# Engineering an antibody Fv against PHIKZ041.3

The target is PHIKZ041.3: MNSLAYKTTVVFGKTYRVTGNKAFISILDSRGNICFELNIVEKKACQPCNNFRRYCSGIGIAPGDLIKKILNSIN

The starting heavy and light chains, each numbered sequentially: VH: EVQLQESGPGLVKPSETLSLTCTVSGFSLTDYAVSWVRQPPGKGLEWLGVMYDDGDTDYNSVFKSRLTISKDNSKNQVSLKLSSVTAADTAVYYCARVDIATKTADYWGQGTLVTVSS VL: DIVLTQSPDSLAVSLGERATINCRASESVDENGYRRLHWFQQKPGQPPKLLIYRASTRASGIPDRFSGSGSRTDFTLTISSLQAEDVAVYYCHQFFGDTETFGGGTKVEIK

Co-folded model of the target and the binder:
């Protein structure tokens, strides 16, 4: 299945990869490091990862707002 | 069919540069990363470095000063150069395809033995 | 760098019995439940073969007697009923962050 095709998007000049399957959606940086993951089956989001939160703080955006921009940019 | 094939000289003299090529087929180097891993005879696996799909690289810090990984997307080739080799660099060298989404090495070449001998 | 320590170094198990291999990471390879810890099988004269990825997901074509479990720093590969073709060296592997490491390997033999 579980072929993990991903879509690439650029938000605020930074590249993200969005991938997933029936069980989860993941937002990854350009190196495949996880930024955020949503468990689709349990409808339960994991806390955004430390490096992603740090980046968001540095540019003055809440992590949830950046996640929304990333997900909206691939729709 | 996904395939990776390592090639290069089997014998390298001490202090010289080891050069290997990984030729891939069945996938694009613009869609997958490729890692180099070696295995000294009778010993375990040792990661050397990775060439990402976008051309960026990361190296094992032990080898970083002697190691260069490059690629040519149009030729389906990923190259490894390790300078100033010693007998400790004698190993089977593998290249492996890395799925960026899972960060797994899902397909491997057969490996090529490189012997460093005076 | 994250060091992976496997135990035991070697293991002899009777056909049909359970084999258990442990892997301990020097730092967590699990962030928010996303585990970049993988298992490989290597038979003599062959390249490594992916068995389990993300700690517990079997790779395509891998029999269900192979299973993985664990989180953060402690991980286990289990072969529920050892077969003759399972004689091999097993490696754990991490790709958490930008660099990779392998465990030292566990040799599994028929008792």
């Amino acid at each position: 299945m579980n072929s993990l095709a991903y879509k690439t998007t650029v938000v605020f000049g930074k590249t993200y990869r969005v991938t997933g399957n029936k069980a989860f959606i993941s937002i990854l940086d350009s190196r495949g490091n996880i930024c955020f993951e949503l468990n689709i089956v349990e409808k339960k989001a994991c806390q955004p990862c430390n490096n992603f939160r740090r980046y968001c703080s540095g540019i003055g955006i809440a992590p949830g707002d950046l996640i929304k921009k990333i997900l909206n940019s691939i729709n | 069919e996904v395939q990776l094939q390592e090639s290069g000289p089997g014998l390298v003299k001490p202090s010289e540069t080891l050069s290997l090529t990984c030729t891939v087929s069945g996938f694009s180097l613009t869609d997958y990363a490729v890692s180099w891993v070696r295995q000294p005879p009778g010993k375990g696996l040792e990661w050397l470095g990775v060439m990402y799909d976008d051309g960026d690289t990361d190296y094992n810090s032990v080898f970083k000063s002697r190691l260069t990984i490059s690629k040519d997307n149009s030729k389906n080739q990923v190259s490894l150069k390790l300078s100033s080799v010693t007998a400790a660099d004698t190993a089977v060298y593998y290249c492996a395809r890395v799925d960026i989404a899972t960060k797994t090495a899902d397909y491997w070449g057969q490996g090529t033995l490189v012997t460093v001998s005076s | 760098d994250i060091v992976l320590t496997q135990s035991p170094d070697s293991l002899a198990v009777s056909l049909g019995e359970r084999a258990t291999i442990n892997c301990r990471a020097s730092e967590s390879v699990d962030e928010n439940g996303y585990r970049r810890l993988h298992w490989f099988q290597q038979k003599p004269g062959q390249p490594p073969k992916l068995l389990i990825y993300r700690a517990s997901t079997r790779a395509s074509g891998i029999p269900d007697r192979f299973s993985g479990s664990g989180s953060r720093t402690d991980f286990t590969l289990t072969i529920s009923s050892l077969q003759a073709e399972d004689v091999a060296v097993y490696y754990c592997h991490q790709f958490f962050g930008d660099t990779e490491t392998f465990g030292g390997g566990t040799k599994v033999e028929i008792k």

All structures and effects on binding are computed rather than measured, so they may be mistaken.

## Heavy D53R and A101V, light R54G

The first variant swaps D to R at heavy position 53, A to V at heavy position 101 and R to G at light position 54. The predicted effect is negative. Neither design can be placed reliably on the target, so contacts cannot explain why. The starting design remains the current lead.

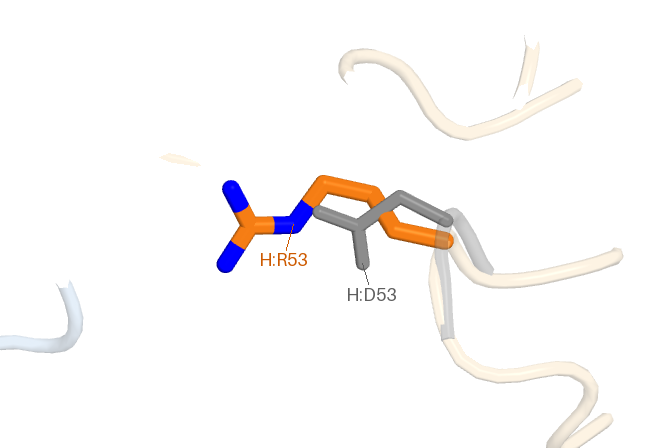
Heavy D53R, old side chain gray and new orange; target residues, blue elsewhere, are too distant to draw. These views use one predicted model apiece and draw its polar contacts as dashes; the text follows the consensus of the predictions, so the two can differ.

## Heavy A101V, light N32G

Pairing A to V at heavy position 101 with N to G at light position 32 leaves predicted affinity essentially unchanged. There is still no dependable binding geometry, and neither swap is kept.

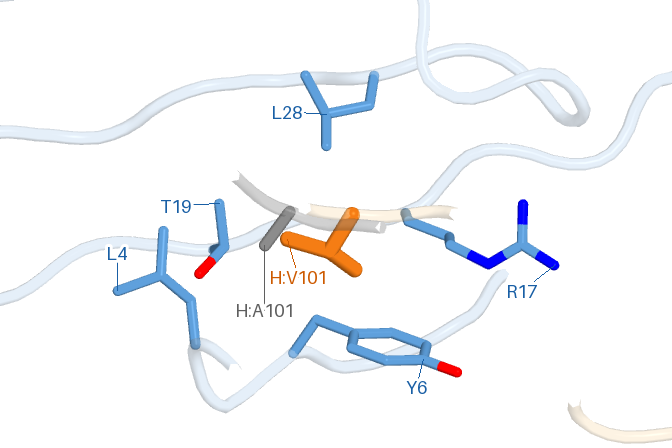
Heavy A101V with target L4, Y6, R17, T19 and L28.

## Light E31D, G33S and Y34L

Three light-chain swaps, E to D at position 31, G to S at position 33 and Y to L at position 34, are expected to enhance affinity. A defined complex now emerges. Light D31 lies against target I34, and light L34 against target T19, F24 and I34, a largely nonpolar patch suited to leucine. Light S33 meets target F24 and hydrogen-bonds to target E37 through both backbone and side chain. Their contributions cannot be separated, and all three enter the current lead.

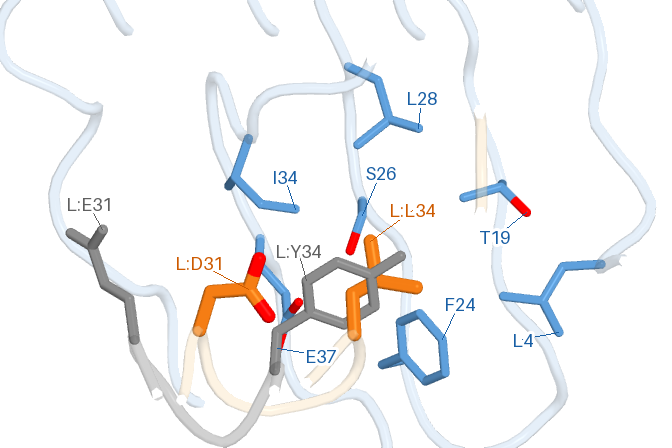
Light Y34L and E31D with target residues including T19, F24 and I34.

## Heavy D53E, light N32T and S33D

This variant changes D to E at heavy position 53, N to T at light position 32 and S to D at light position 33. The predicted effect is strongly negative, and no reliable complex forms. In the current lead, heavy D53 makes a salt bridge with target R17, while light N32 grazes target E37 and light S33 bonds to it. Aspartate may repel that acidic partner, and the longer glutamate may misalign the bridge. The swaps are dropped.

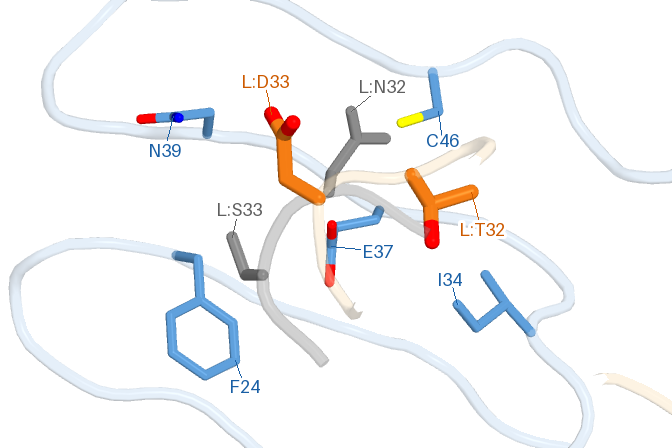
Light N32T and S33D with target F24, I34, E37, N39 and C46.

## Light Y53W and D98N

For Y to W at light position 53 and D to N at light position 98, the predicted effect is positive. Light Y53, a framework residue, contacts only target N2, whereas the broader tryptophan ring spans N2, S3 and L4. Light N98 keeps a hydrogen bond to target N33 but gives up aspartate's packing and salt bridge with target R31. Heavy D56 gains packing on that arginine, and heavy D99 leaves target S3. Wider coverage of the target's N-terminus may outweigh the losses. Both swaps carry forward.

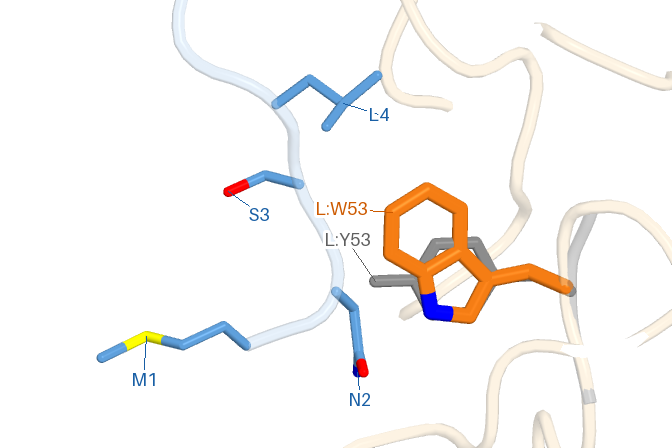
Light Y53W with target M1, N2, S3 and L4.

## Light L34I and A59L

Swapping L to I at light position 34 and A to L at light position 59 is expected to reduce affinity sharply. In the current lead, light L34 nestles among target T19, F24, L28 and I34, while light A59 only brushes target N2. The variant has no trustworthy placement and is discarded. Isoleucine branches nearer the backbone and may fit the patch poorly, though added bulk at light position 59 could also interfere.

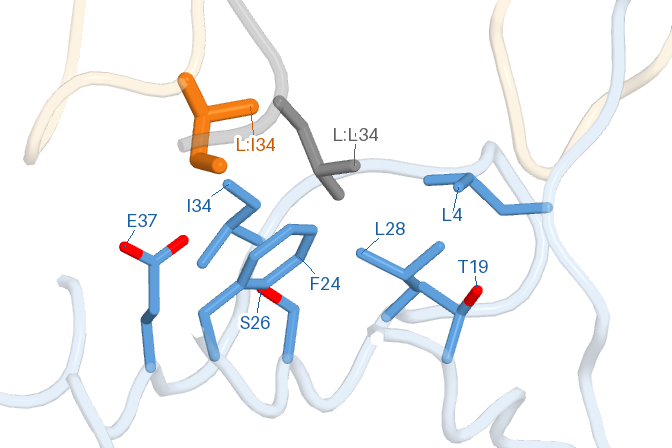
Light L34I with target residues including T19, F24, L28 and I34.

## Heavy D56S and D58F

Changing D to S at heavy position 56 and D to F at heavy position 58 has a negative predicted effect. Both aspartates form salt bridges with target R31; serine offers a hydrogen bond instead, and phenylalanine only packing. The binder shifts, and heavy D54 picks up a bridge to that arginine while heavy T57 loses its backbone bond to it. The original acidic pair seems the better partner and stays.

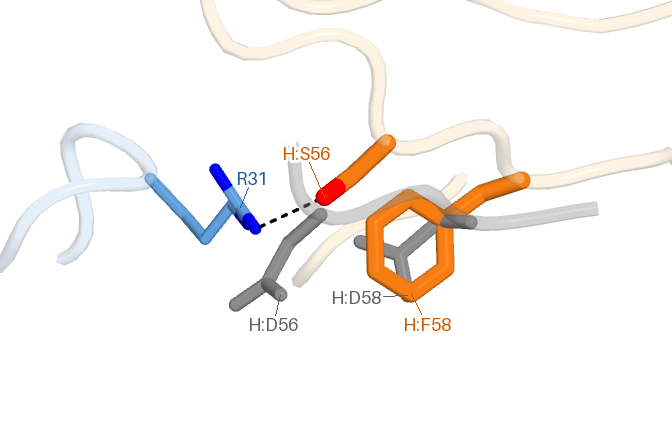
Heavy D56S and D58F with target R31.

## Light N32Y and N98T

Next come N to Y at light position 32 and N to T at light position 98, together expected to reduce affinity. Tyrosine keeps the contact with target I34 and adds E37 and C46, but threonine loses the hydrogen bond to target N33. Heavy T57 also releases target R31, and light L34 leaves target T19. Extra packing apparently fails to repay these losses, so the current lead stands.

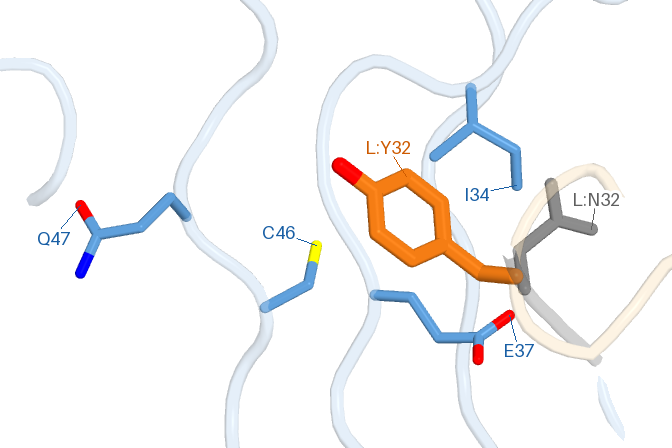
Light N32Y with target I34, E37, C46 and Q47.

## Light S33G and L34E

With S to G at light position 33 and L to E at light position 34, predicted affinity falls steeply. Glycine loses serine's hold on target F24 and E37. Glutamate retains only target I34 from leucine's patch, plausibly because burying a charge there is costly. The binder moves, and light R54 gains a salt bridge with target E37, but the variant is set aside.

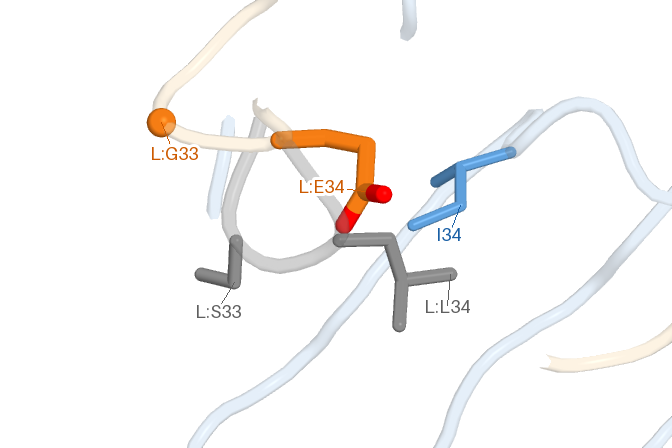
Light L34E and S33G with target I34.

## Heavy D53E and I100Y

The swaps D to E at heavy position 53 and I to Y at heavy position 100 are expected to reduce affinity greatly. In the current lead, heavy D53 pairs with target R17, and heavy I100 rests against target R17 and R31. Larger side chains may crowd these arginines, but the variant gives no reliable structure to check. Neither swap is kept.

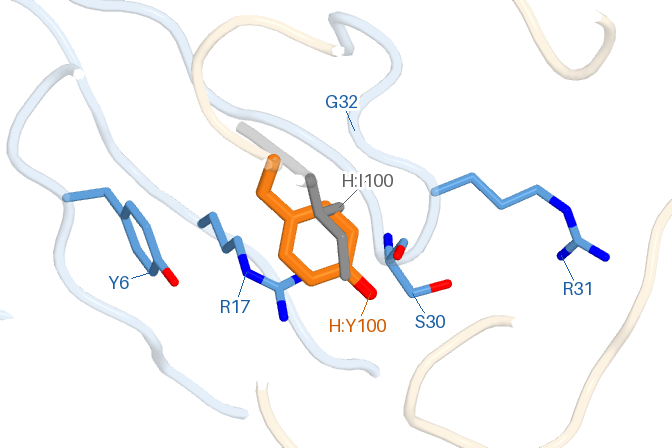
Heavy I100Y with target Y6, R17, S30, R31 and G32.

## Light L34Y and W53Y

Two reversions, L to Y at light position 34 and W to Y at light position 53, have a strongly negative predicted effect. Light Y34 holds target I34 but loses T19, F24 and L28. Light Y53 packs against and hydrogen-bonds to target N2 without reaching S3 or L4, both of which heavy T102 also loses. Thinner packing at both sites is the likely cause, and leucine and tryptophan remain.

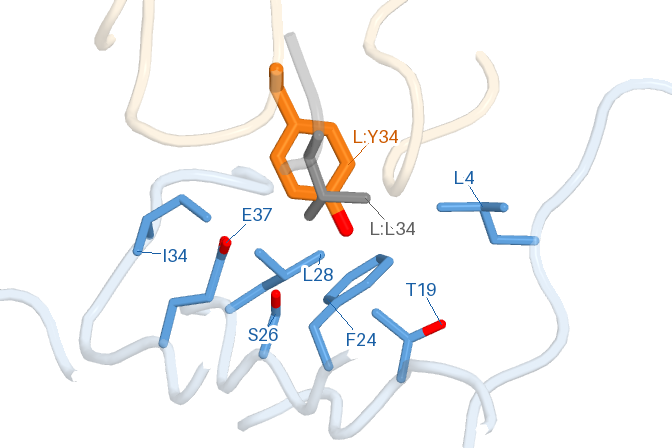
Light L34Y with target residues including T19, F24, L28 and I34.

## Heavy D53N, light R36P and G97Q

This variant combines D to N at heavy position 53, R to P at light position 36 and G to Q at light position 97. It is expected to reduce affinity severely, and its placement becomes uncertain. Asparagine lacks the charge that pairs with target R17, and proline cannot donate arginine's hydrogen bond to the target G32 backbone. Glutamine adds bulk where glycine just skims target N33. Any of these could be responsible, and none is retained.

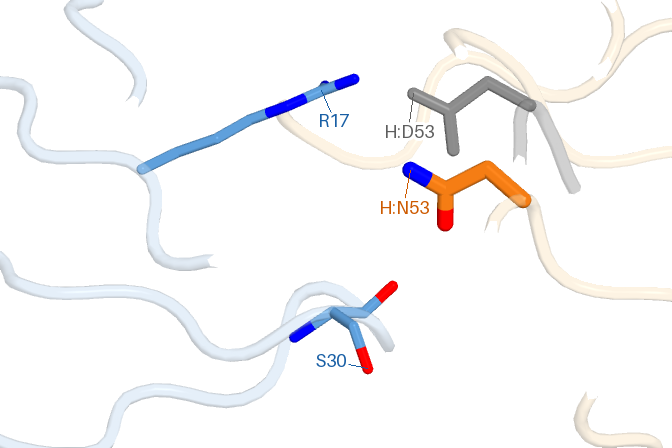
Heavy D53N with target R17 and S30.

## Heavy D54N and A101V

Together, D to N at heavy position 54 and A to V at heavy position 101 are expected to enhance affinity. Heavy residue 54 only grazes target S30 in either form. Alanine contacts just target Y6, whereas valine also reaches R17, T19 and L28, although heavy I100 loses its packing on target R31.

Valine's extra methyl groups plausibly fill a gap, but the swap is not isolated. It brought no predicted gain in the earliest combinations, perhaps because filling a gap helps only once the binder is seated. This variant becomes the current lead.

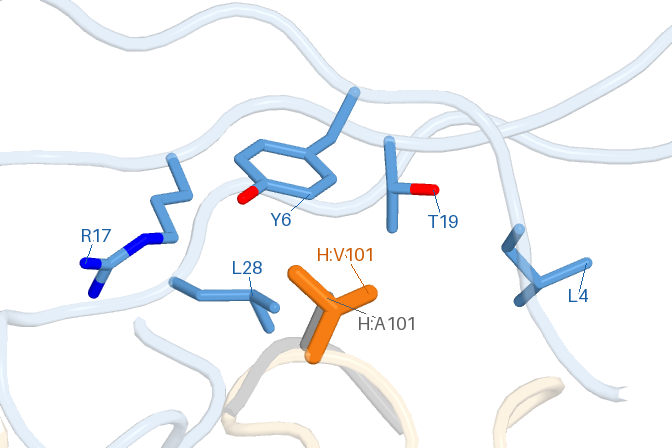
Heavy A101V with target L4, Y6, R17, T19 and L28.

## Light S33T and L34A

For S to T at light position 33 and L to A at light position 34, the predicted effect is strongly negative. Neither new residue keeps a steady contact, so serine's bonds to target E37 and leucine's nonpolar packing both disappear. Alanine is probably too short, and threonine's methyl group may disturb the loop. Light R35 engages target I34 and E37 instead, but the current lead stays.

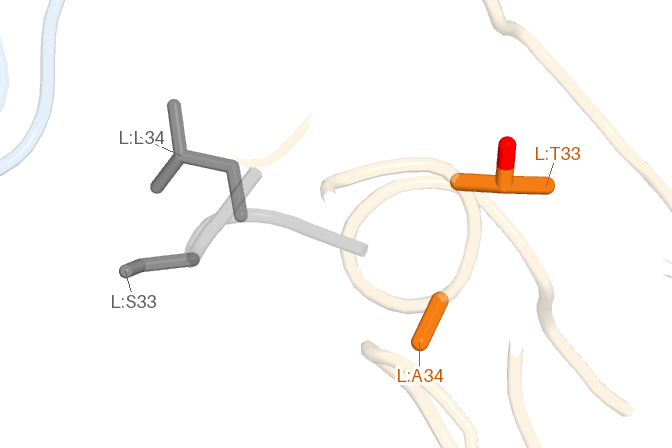
Light L34A and S33T, with no target residue near enough to draw.

## Heavy T102D, light N32G and A59P

Changing T to D at heavy position 102, N to G at light position 32 and A to P at light position 59 is expected to reduce affinity. Heavy T102 sits against target S3 and L4, which aspartate scarcely reaches. Glycine gives up packing on target I34, and proline loses a faint contact with target N2. Looser packing may explain the result, and the swaps are dropped.

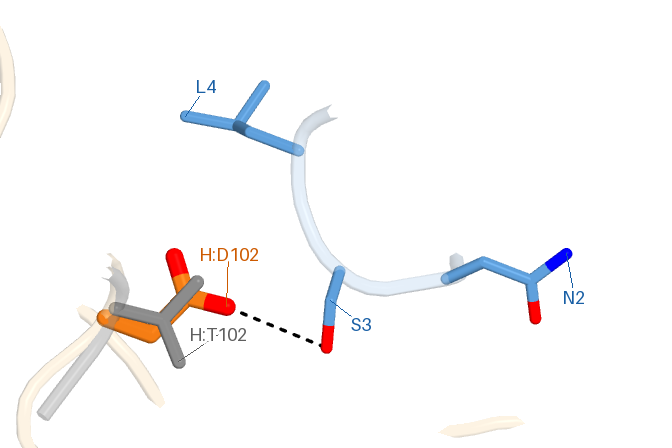
Heavy T102D with target N2, S3 and L4.

## Heavy T102D and Y107F

When T to D at heavy position 102 accompanies Y to F at heavy position 107, the predicted effect is negative. Aspartate keeps target S3 but trades packing on target L4 for a hydrogen bond to its backbone. Light W53 loses target L4, and light L34 loses target T19. Heavy residue 107 has no steady target contact in either form, making aspartate the likelier cause. The current lead is unchanged.

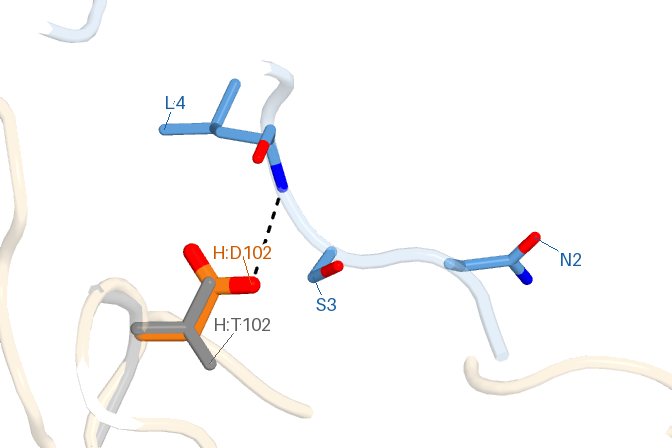
Heavy T102D beside target N2, S3 and L4.

## Heavy T102D, light N32G and F96Y

Combining T to D at heavy position 102, N to G at light position 32 and F to Y at light position 96 lowers predicted affinity. Aspartate only brushes the target's N-terminus, glycine loosens the contact with target I34, and tyrosine loses a marginal one with target N33. The variant is not kept. In every variant with heavy D102, light W53 loses target L4 and light L34 loses target T19, suggesting that this charge unsettles neighboring packing.

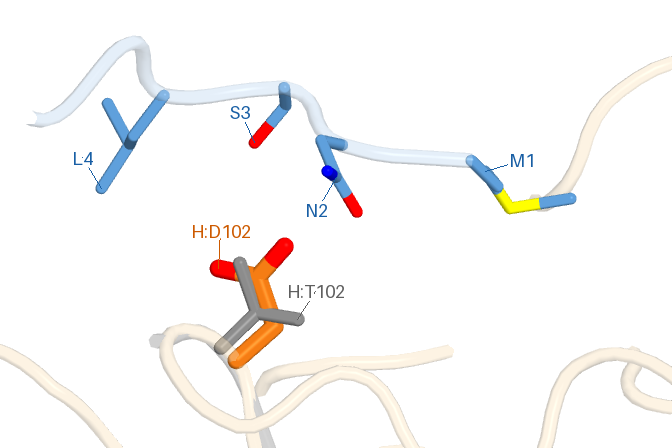
Heavy T102D with target M1, N2, S3 and L4.

## The final design and the target's preferences

The best design overall is: VH: EVQLQESGPGLVKPSETLSLTCTVSGFSLTDYAVSWVRQPPGKGLEWLGVMYDNGDTDYNSVFKSRLTISKDNSKNQVSLKLSSVTAADTAVYYCARVDIVTKTADYWGQGTLVTVSS VL: DIVLTQSPDSLAVSLGERATINCRASESVDDNSLRRLHWFQQKPGQPPKLLIWRASTRASGIPDRFSGSGSRTDFTLTISSLQAEDVAVYYCHQFFGNTETFGGGTKVEIK

It carries heavy N54 and V101 with light D31, S33, L34, W53 and N98. It is expected to bind far better than the starting design, though its modelled interface is only moderately certain.

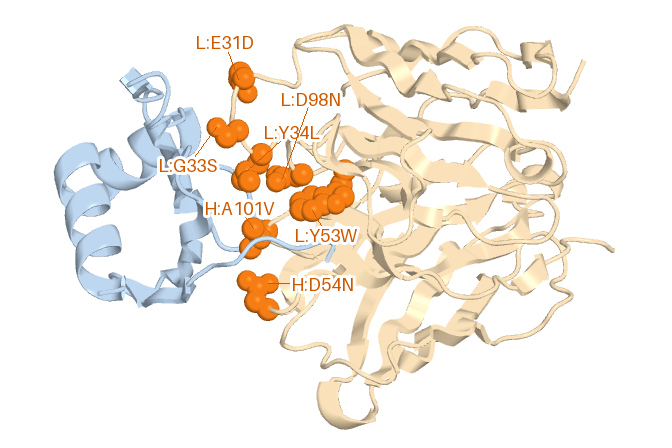
The final complex, target pale blue and binder pale orange, with side chains changed from the start as orange spheres.

The predictions favor medium-sized aliphatic side chains on the target's strands: light L34 against target T19, F24, L28 and the nearby I34, and heavy V101 against target Y6, R17, T19 and L28. At the target's N-terminus, they favor a broad aromatic ring at light position 53 and neutral threonine at heavy position 102.

Around this packing, they favor matched polar partners: heavy D53 for target R17, heavy D56 and D58 for target R31, and a small hydroxyl residue, light S33, for target E37. Light R36, light N98 and heavy K103 add hydrogen bonds along the target loop from R31 to N33.

Because the swaps come in groups, individual cautions are inferences. The predictions argue against replacing light S33 or L34, even conservatively, against lengthening or neutralizing heavy D53, against removing the acidic pair facing target R31, and against aspartate at heavy position 102.